The target is an N-acetyltransferase from Gammaproteobacteria.

Target sequence: MVGAVIHDTDKHQFTIDIGDYCAYLAYSDMGYKVIDIYTTYVPEALRGQNIAAELVAAAIDFVKQNNLKIITTCSYVERYIERKGLQALVQEA

Starting binder sequence: SIRRYLFSQLYERLREEGIPDELISRFDGLVRRALKIESDEEFEREYRRIERIMKLYVLLHNQ

Predicted complex (target, then binder):
Amino acid sequence: MVGAVIHDTDKHQFTIDIGDYCAYLAYSDMGYKVIDIYTTYVPEALRGQNIAAELVAAAIDFVKQNNLKIITTCSYVERYIERKGLQALVQEA
Amino acid sequence: SIRRYLFSQLYERLREEGIPDELISRFDGLVRRALKIESDEEFEREYRRIERIMKLYVLLHNQ
């Protein structure tokens, strides 16, 4: 059972704690209602439990609820966006 | 290599535009992955994608 995703607004992170392990997604505010999602980290011990997808899904919900746009330097998030058809959320150059 | 040189030029442009090294380093993973691409055609697509994100960094950081 995956733990709850917590949005730590002070650290600009979405986190999941399971036992002594922590997985997270990090973003930064780029201004102009744009965020950069630049890291998705899952400890090796937690791999194979869809944890990265849960973190990204929570970040996407946050983006939609706040009418934000995304840029991302994280290849996992890029592939997630492609697979889920979320291109409308990506900031255009 | 020529591919590494191309990315080093993109990094230099970011520095010239005033982007902090902290933000520039976020591209390290994308660049390392792109340098492993064997197909020239696929490499060009990924290079252009990385360049587009860098242009957005400049626009948003601004100035």

All structures and binding changes described here are computed predictions, not laboratory observations.

Q: Round 1. True or false: relative to the incumbent (the best design so far, here the starting binder), Ile53Ser is predicted to favor binding to the target.

A: False; predicted binding is about the same. Binder Ile53, in helix 3, only grazes target Thr72 and Thr73, and serine sits just as loosely by target Ile71 and Thr72. Elsewhere, binder Leu30 gains packing against target Ser75 and binder Arg49 gains a hydrogen bond to the backbone of target Thr72, while binder Arg33 comes near the similarly charged target Arg79. These shifts may offset one another. The incumbent stays.

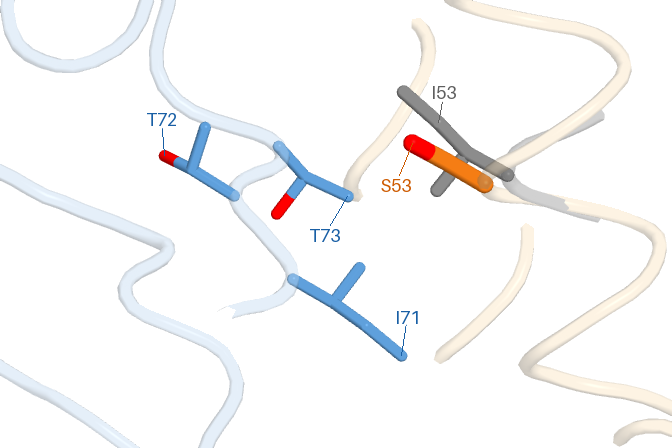
Ile53Ser beside target Ile71, Thr72 and Thr73, with the old side chain in gray, the new one in orange and target residues in blue. In every panel, a dashed line is a polar contact in that particular model; the description keeps to bonds found in a majority of the models.

Q: Round 2. Is the Leu56Lys variant predicted to bind the target less well than the incumbent?

A: Yes, less well. Binder Leu56, in helix 3, rests against target Ile71, Gln91, Glu92 and Ala93. The lysine variant cannot be placed reliably, so its contacts are unknown. A likely reason for the decline is that a charged side chain suits the nonpolar surfaces of target Ile71 and Ala93 poorly. The edit is dropped.

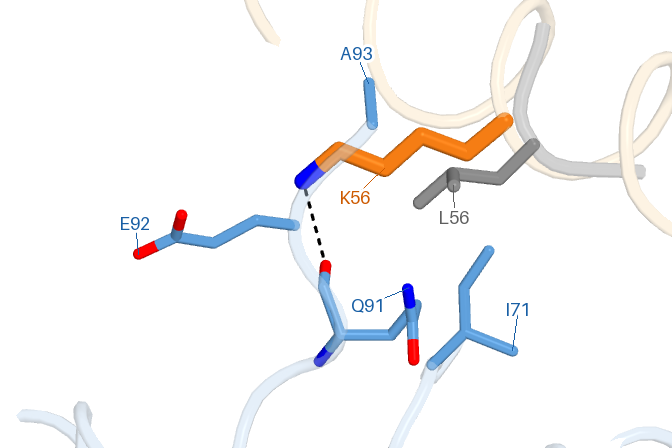
Leu56Lys with target Ile71, Gln91, Glu92 and Ala93.

Q: Round 3. What does Leu30Tyr do to predicted binding?

A: It impairs it greatly. Binder Leu30, in helix 2, lies against target Thr73, whose methyl group offers a small nonpolar surface. No dependable bound structure emerges with tyrosine, but its rigid ring and polar tip may be hard to accommodate where leucine fits. Leucine stays.

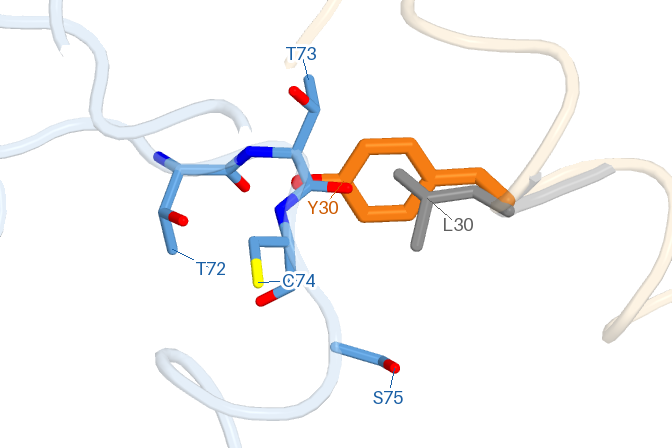
Leu30Tyr laid onto the earlier design's pose, with target Thr72, Thr73, Cys74 and Ser75.

Q: Round 4. Compared with the incumbent, does the Leu30Trp version have improved predicted binding?

A: No, it has declined, though less sharply than with tyrosine. Again it is unclear what replaces the leucine's contact with target Thr73. Both aromatic edits lose, which suggests a preference for an aliphatic side chain. Size alone cannot be the explanation, since the larger tryptophan does less harm. The incumbent is unchanged.

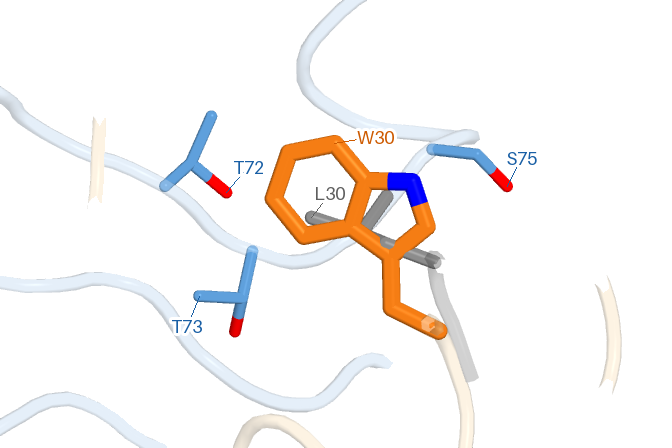
Leu30Trp with target Thr72, Thr73 and Ser75.

Q: Round 5. True or false: relative to the incumbent, Tyr57Lys is expected to favor binding.

A: False; it is expected to disfavor binding strongly. Binder Tyr57, in helix 3, packs against target Met30, Asp36, Ile71 and Thr73 and hydrogen-bonds to that aspartate. Lysine could in principle pair with the aspartate, but the variant has no trustworthy placement. A slender charged chain probably cannot replace the ring's broad packing surface. Tyrosine is retained.

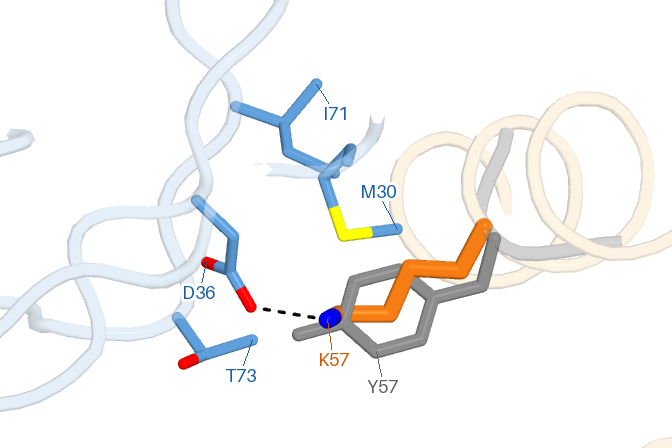
Tyr57Lys with target Met30, Asp36, Ile71 and Thr73.

Q: Round 6. Does the Glu38Lys variant, as modelled, bind less well than the incumbent?

A: No, it is predicted to bind about as well. Binder position 38 lies in a loop, and neither glutamate nor lysine keeps a lasting contact with the target. That probably explains why even a charge reversal makes little difference. The edit is not carried forward.

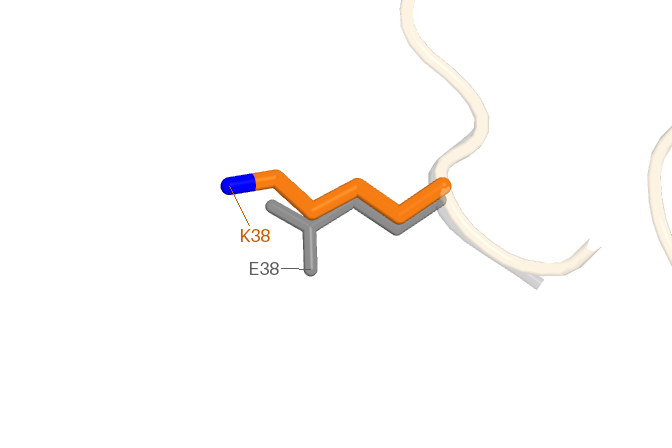
Glu38Lys, with no target residue near enough to be drawn.

Q: Round 7. How does Leu56Ile affect predicted binding?

A: It enhances it. Isoleucine meets the same target residues as leucine: Ile71, Gln91, Glu92 and Ala93. Around it, binder Ile53 now packs against target Ile71 and binder Arg49 hydrogen-bonds to the backbone of target Thr72, while binder Phe27 loses its packing with target Thr73. Isoleucine is as large as leucine but branches nearer the backbone, so the gain may reflect a better match of shape. Leu56Ile joins the incumbent.

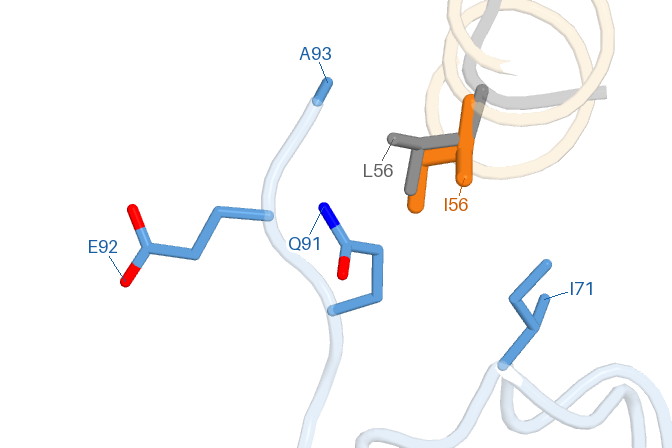
Leu56Ile with target Ile71, Gln91, Glu92 and Ala93.

Q: Round 8. Set against the new incumbent, does the Ile53Leu version show improved computed binding?

A: No, it has declined. Either side chain at binder position 53 lies against target Ile71. With leucine, binder Phe27 regains target Thr73, but binder Arg49 loses its hydrogen bond to the backbone of target Thr72. The cost may come from this indirect shift, since the earlier tolerance of serine argues against a strict need for isoleucine. Binder Ile53 stays.

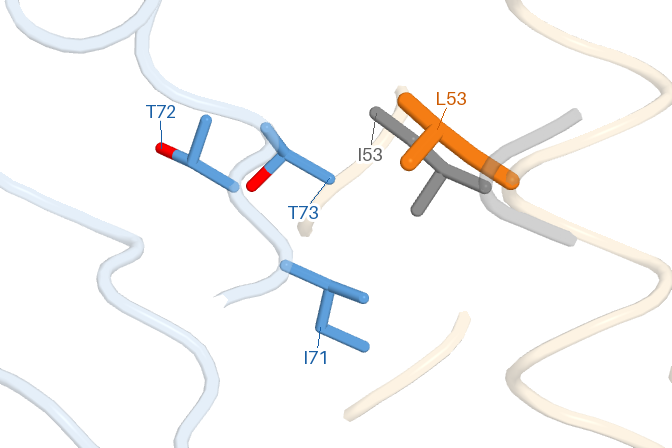
Ile53Leu with target Ile71, Thr72 and Thr73.

Q: Round 9. True or false: Glu46Gln is predicted to favor binding relative to the incumbent.

A: False; it is predicted to disfavor binding. Binder Glu46, in helix 3, just brushes target Ser75, and the neutral glutamine makes no persistent target contact. Binder Arg26 and Phe27 gain packing with target Thr73, while binder Ile53 loses its packing with target Ile71. These mixed changes do not clearly explain the decline. Glutamate is kept.

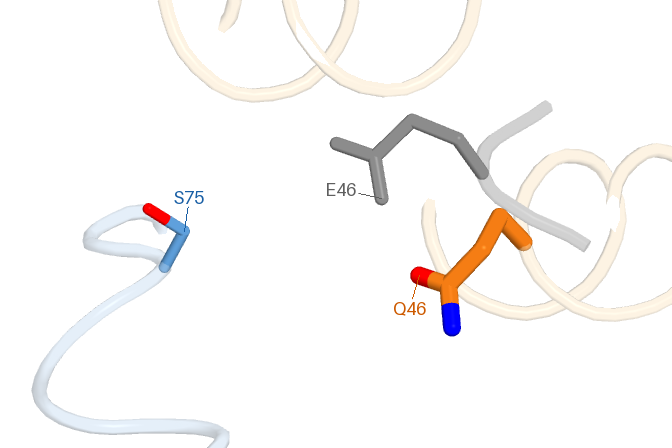
Glu46Gln with target Ser75.

Q: Round 10. Is the Leu60Tyr variant expected to bind less well than the incumbent?

A: Yes, far less well. Binder Leu60, near the end of helix 3, sits against target Tyr32 and Val34. Tyrosine keeps these partners and adds target Met30, and binder helix 2 gains packing with target Thr73 and Ser75. Along helix 3, however, binder Arg49 loses its hydrogen bond to target Thr72, binder Ile53 its packing with target Ile71, and binder Ile56 its packing with target Glu92. The bulkier ring may disturb how that helix sits, so a side chain that reaches more of the target need not help. The edit is discarded.

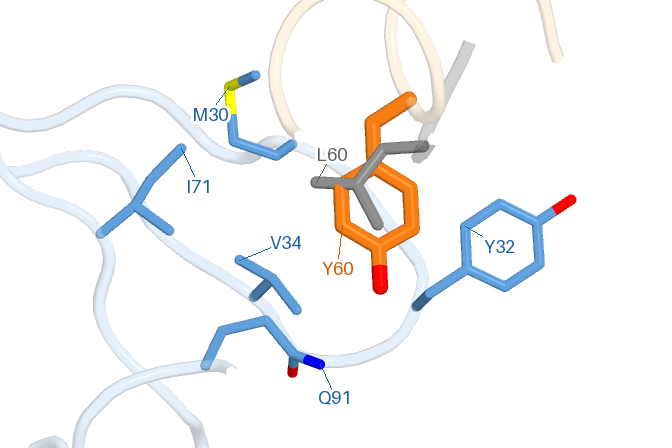
Leu60Tyr with target Met30, Tyr32, Val34, Ile71 and Gln91.

Q: Round 11. What does Arg49Tyr do to modelled binding?

A: It enhances it. Binder Arg49, in helix 3, hydrogen-bonds to target Ser75 and the backbone of target Thr72, and both packs and forms a salt bridge with target Glu78. Tyrosine preserves the backbone bond and the packing, giving up the salt bridge and the bond to serine. Meanwhile binder Arg26 and Phe27 settle against target Thr73, and binder Leu30 against target Ser75. A rigid ring may present its hydrogen-bonding group at less cost than flexible arginine, while letting helix 2 fit more closely. The incumbent now carries Arg49Tyr and Leu56Ile.

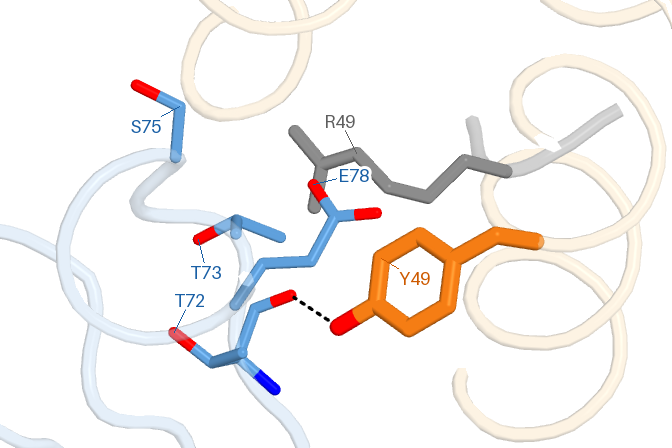
Arg49Tyr with target Thr72, Thr73, Ser75 and Glu78.

Q: Round 12. Compared with this incumbent, has predicted binding improved in the Glu46Ile version?

A: No, it has declined steeply. Binder Glu46 lies near target Glu78, so removing its negative charge might seem to relieve repulsion. Yet the isoleucine variant cannot be positioned with any certainty, and the contacts leave the result unexplained. Glutamate may help the binder's own helix or suit an exposed position better. It remains in place.

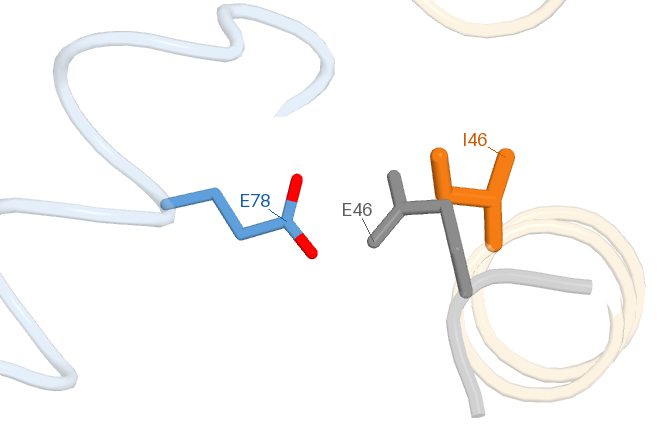
Glu46Ile laid onto the earlier design's pose, with target Glu78.

Q: Round 13. True or false: relative to the incumbent, Tyr57Asn would favor predicted binding.

A: False; it would strongly disfavor it. Asparagine can form hydrogen bonds, but it is probably too short to reproduce the tyrosine's bond to target Asp36 or to cover target Met30, Ile71 and Thr73. The variant's bound arrangement is too uncertain to confirm this. Binder Tyr57 stays.

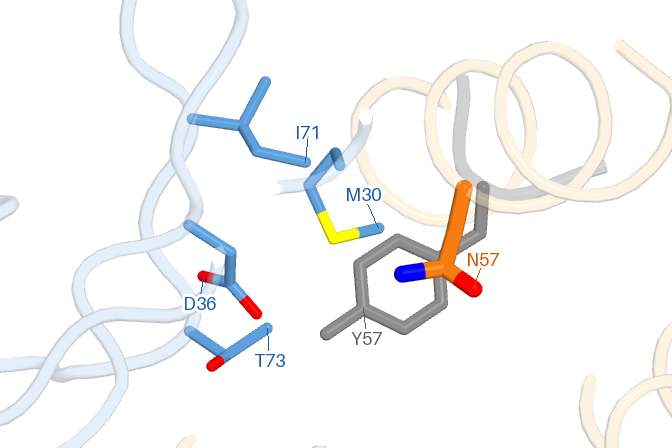
Tyr57Asn laid onto the earlier design's pose, with target Met30, Asp36, Ile71 and Thr73.

Q: Round 14. Is the Glu46His variant computed to bind less well than the incumbent?

A: Yes, less well. Histidine removes the like-charge approach of binder Glu46 to target Glu78 and forms no stable target contact of its own. Glutamine, isoleucine and histidine all lack the negative charge and all lose, suggesting that it serves a purpose the interface contacts do not reveal. The edit is set aside.

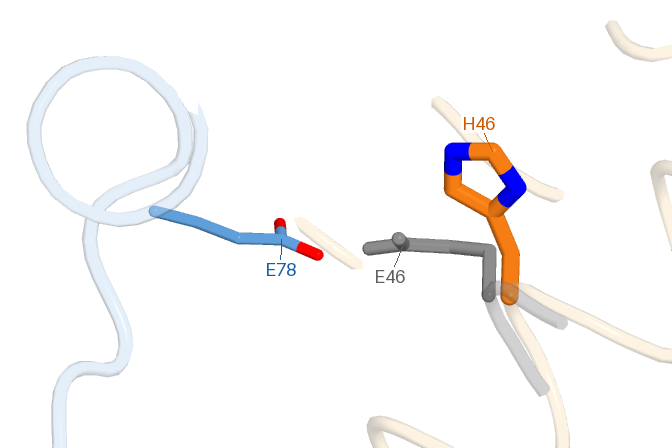
Glu46His with target Glu78.

Q: Round 15. What effect does Ile56Leu, which restores the starting residue, have on predicted binding?

A: It impairs it. Both side chains at binder position 56 meet target Ile71, Gln91 and Ala93, so the contacts alone do not account for the difference. The result agrees with round 7 and shows that the preference for isoleucine, presumably a matter of shape, persists alongside binder Tyr49. Isoleucine is retained.

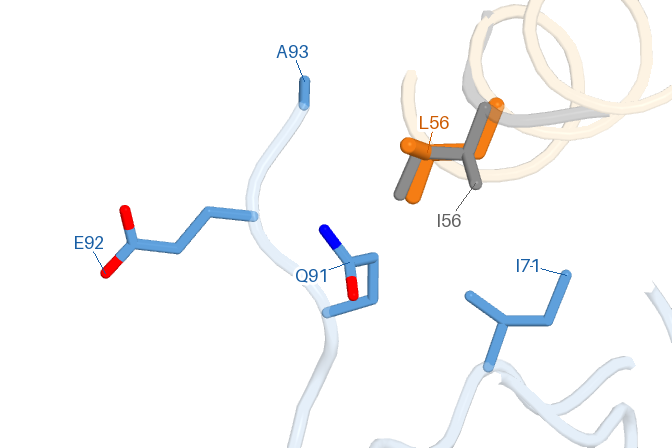
Ile56Leu with target Ile71, Gln91, Glu92 and Ala93.

Q: Round 16. Next to the incumbent, does the Tyr49Asn version have improved modelled binding?

A: No, it has declined. Asparagine hydrogen-bonds to target Glu78, but lacks the tyrosine's packing against that residue and its bond to the backbone of target Thr72. Binder Ile53 also stops packing against target Ile71. Reach and packing surface seem to matter here more than simply having a hydrogen bond. Binder Tyr49 stays.

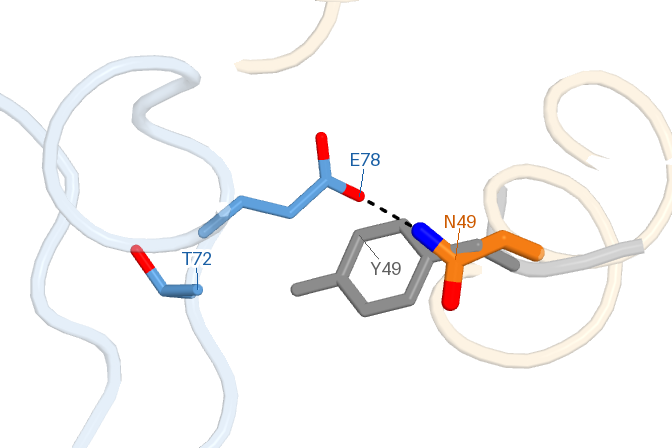
Tyr49Asn with target Thr72 and Glu78.

Q: Round 17. True or false: Tyr57Arg is expected to favor binding relative to the incumbent.

A: False; expected binding is much weaker. Arginine forms a salt bridge with target Asp36 and still lies against target Met30, but the tyrosine's packing with target Asp36, Ile71 and Thr73 is gone. Together with the lysine and asparagine results, this suggests that charge or polarity cannot stand in for the ring. The incumbent holds.

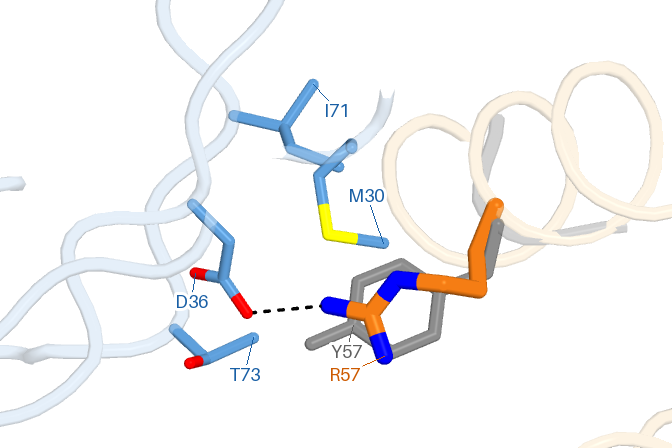
Tyr57Arg with target Met30, Asp36, Ile71 and Thr73.

Q: Round 18. Is the Leu60Phe variant predicted to bind less well than the incumbent?

A: Yes, less well. Phenylalanine keeps the leucine's contacts with target Tyr32 and Val34 and extends to target Met30 and Gln91. As with tyrosine, wider contact brings no benefit, perhaps because a flat ring fits this spot poorly. The loss is milder than in round 10, although the incumbents differ, so the missing hydroxyl may not be the reason. Leucine is kept.

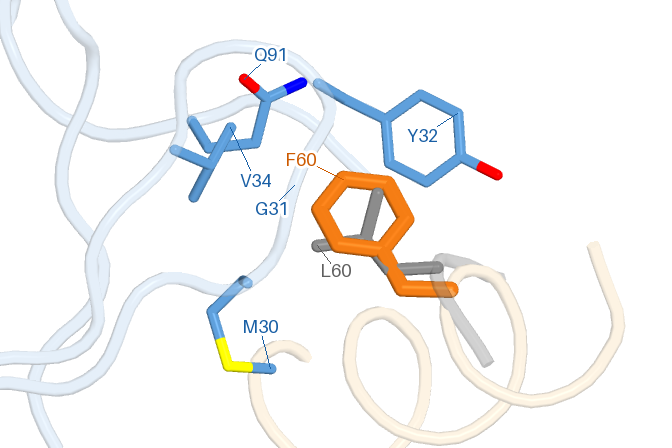
Leu60Phe with target Met30, Gly31, Tyr32, Val34 and Gln91.

The best design overall carries Arg49Tyr and Leu56Ile. It is predicted to bind far better than the starting binder, with moderate confidence in its modelled interface.

Final binder sequence: SIRRYLFSQLYERLREEGIPDELISRFDGLVRRALKIESDEEFEREYRYIERIMKIYVLLHNQ

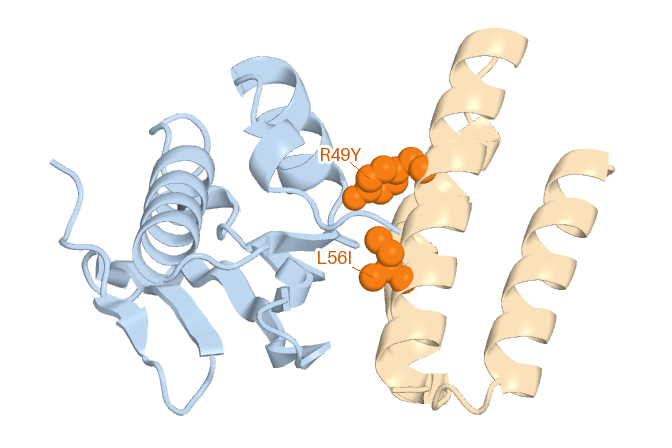
The whole final complex, with the target in pale blue, the binder in pale orange and the changed binder side chains, Tyr49 and Ile56, as orange spheres.

The predictions favor a binder whose helix 3 lays well-fitted, uncharged side chains across the target's strands and neighboring residues. Binder position 57 is especially sensitive and favors tyrosine, which covers target Met30, Ile71 and Thr73 while hydrogen-bonding to target Asp36. Binder position 49 also favors tyrosine, reaching the backbone of target Thr72 and resting on target Glu78. Isoleucine is preferred to leucine at binder positions 53 and 56, beside target Ile71, though serine is tolerated at 53 in the starting design. Leucine suits binder position 60, against target Tyr32 and Val34, and binder position 30, against target Thr73 and Ser75. Binder Arg26 adds a salt bridge to target Asp36 and a hydrogen bond to target Ser28, but no edit tests its importance.

The predictions argue against aromatic rings at binder positions 30 and 60, lysine at 56, asparagine at 49, and positively charged or short polar replacements at 57. They also favor keeping binder Glu46, despite its closeness to target Glu78. On this surface, fit appears to count for more than extra contacts or a new salt bridge.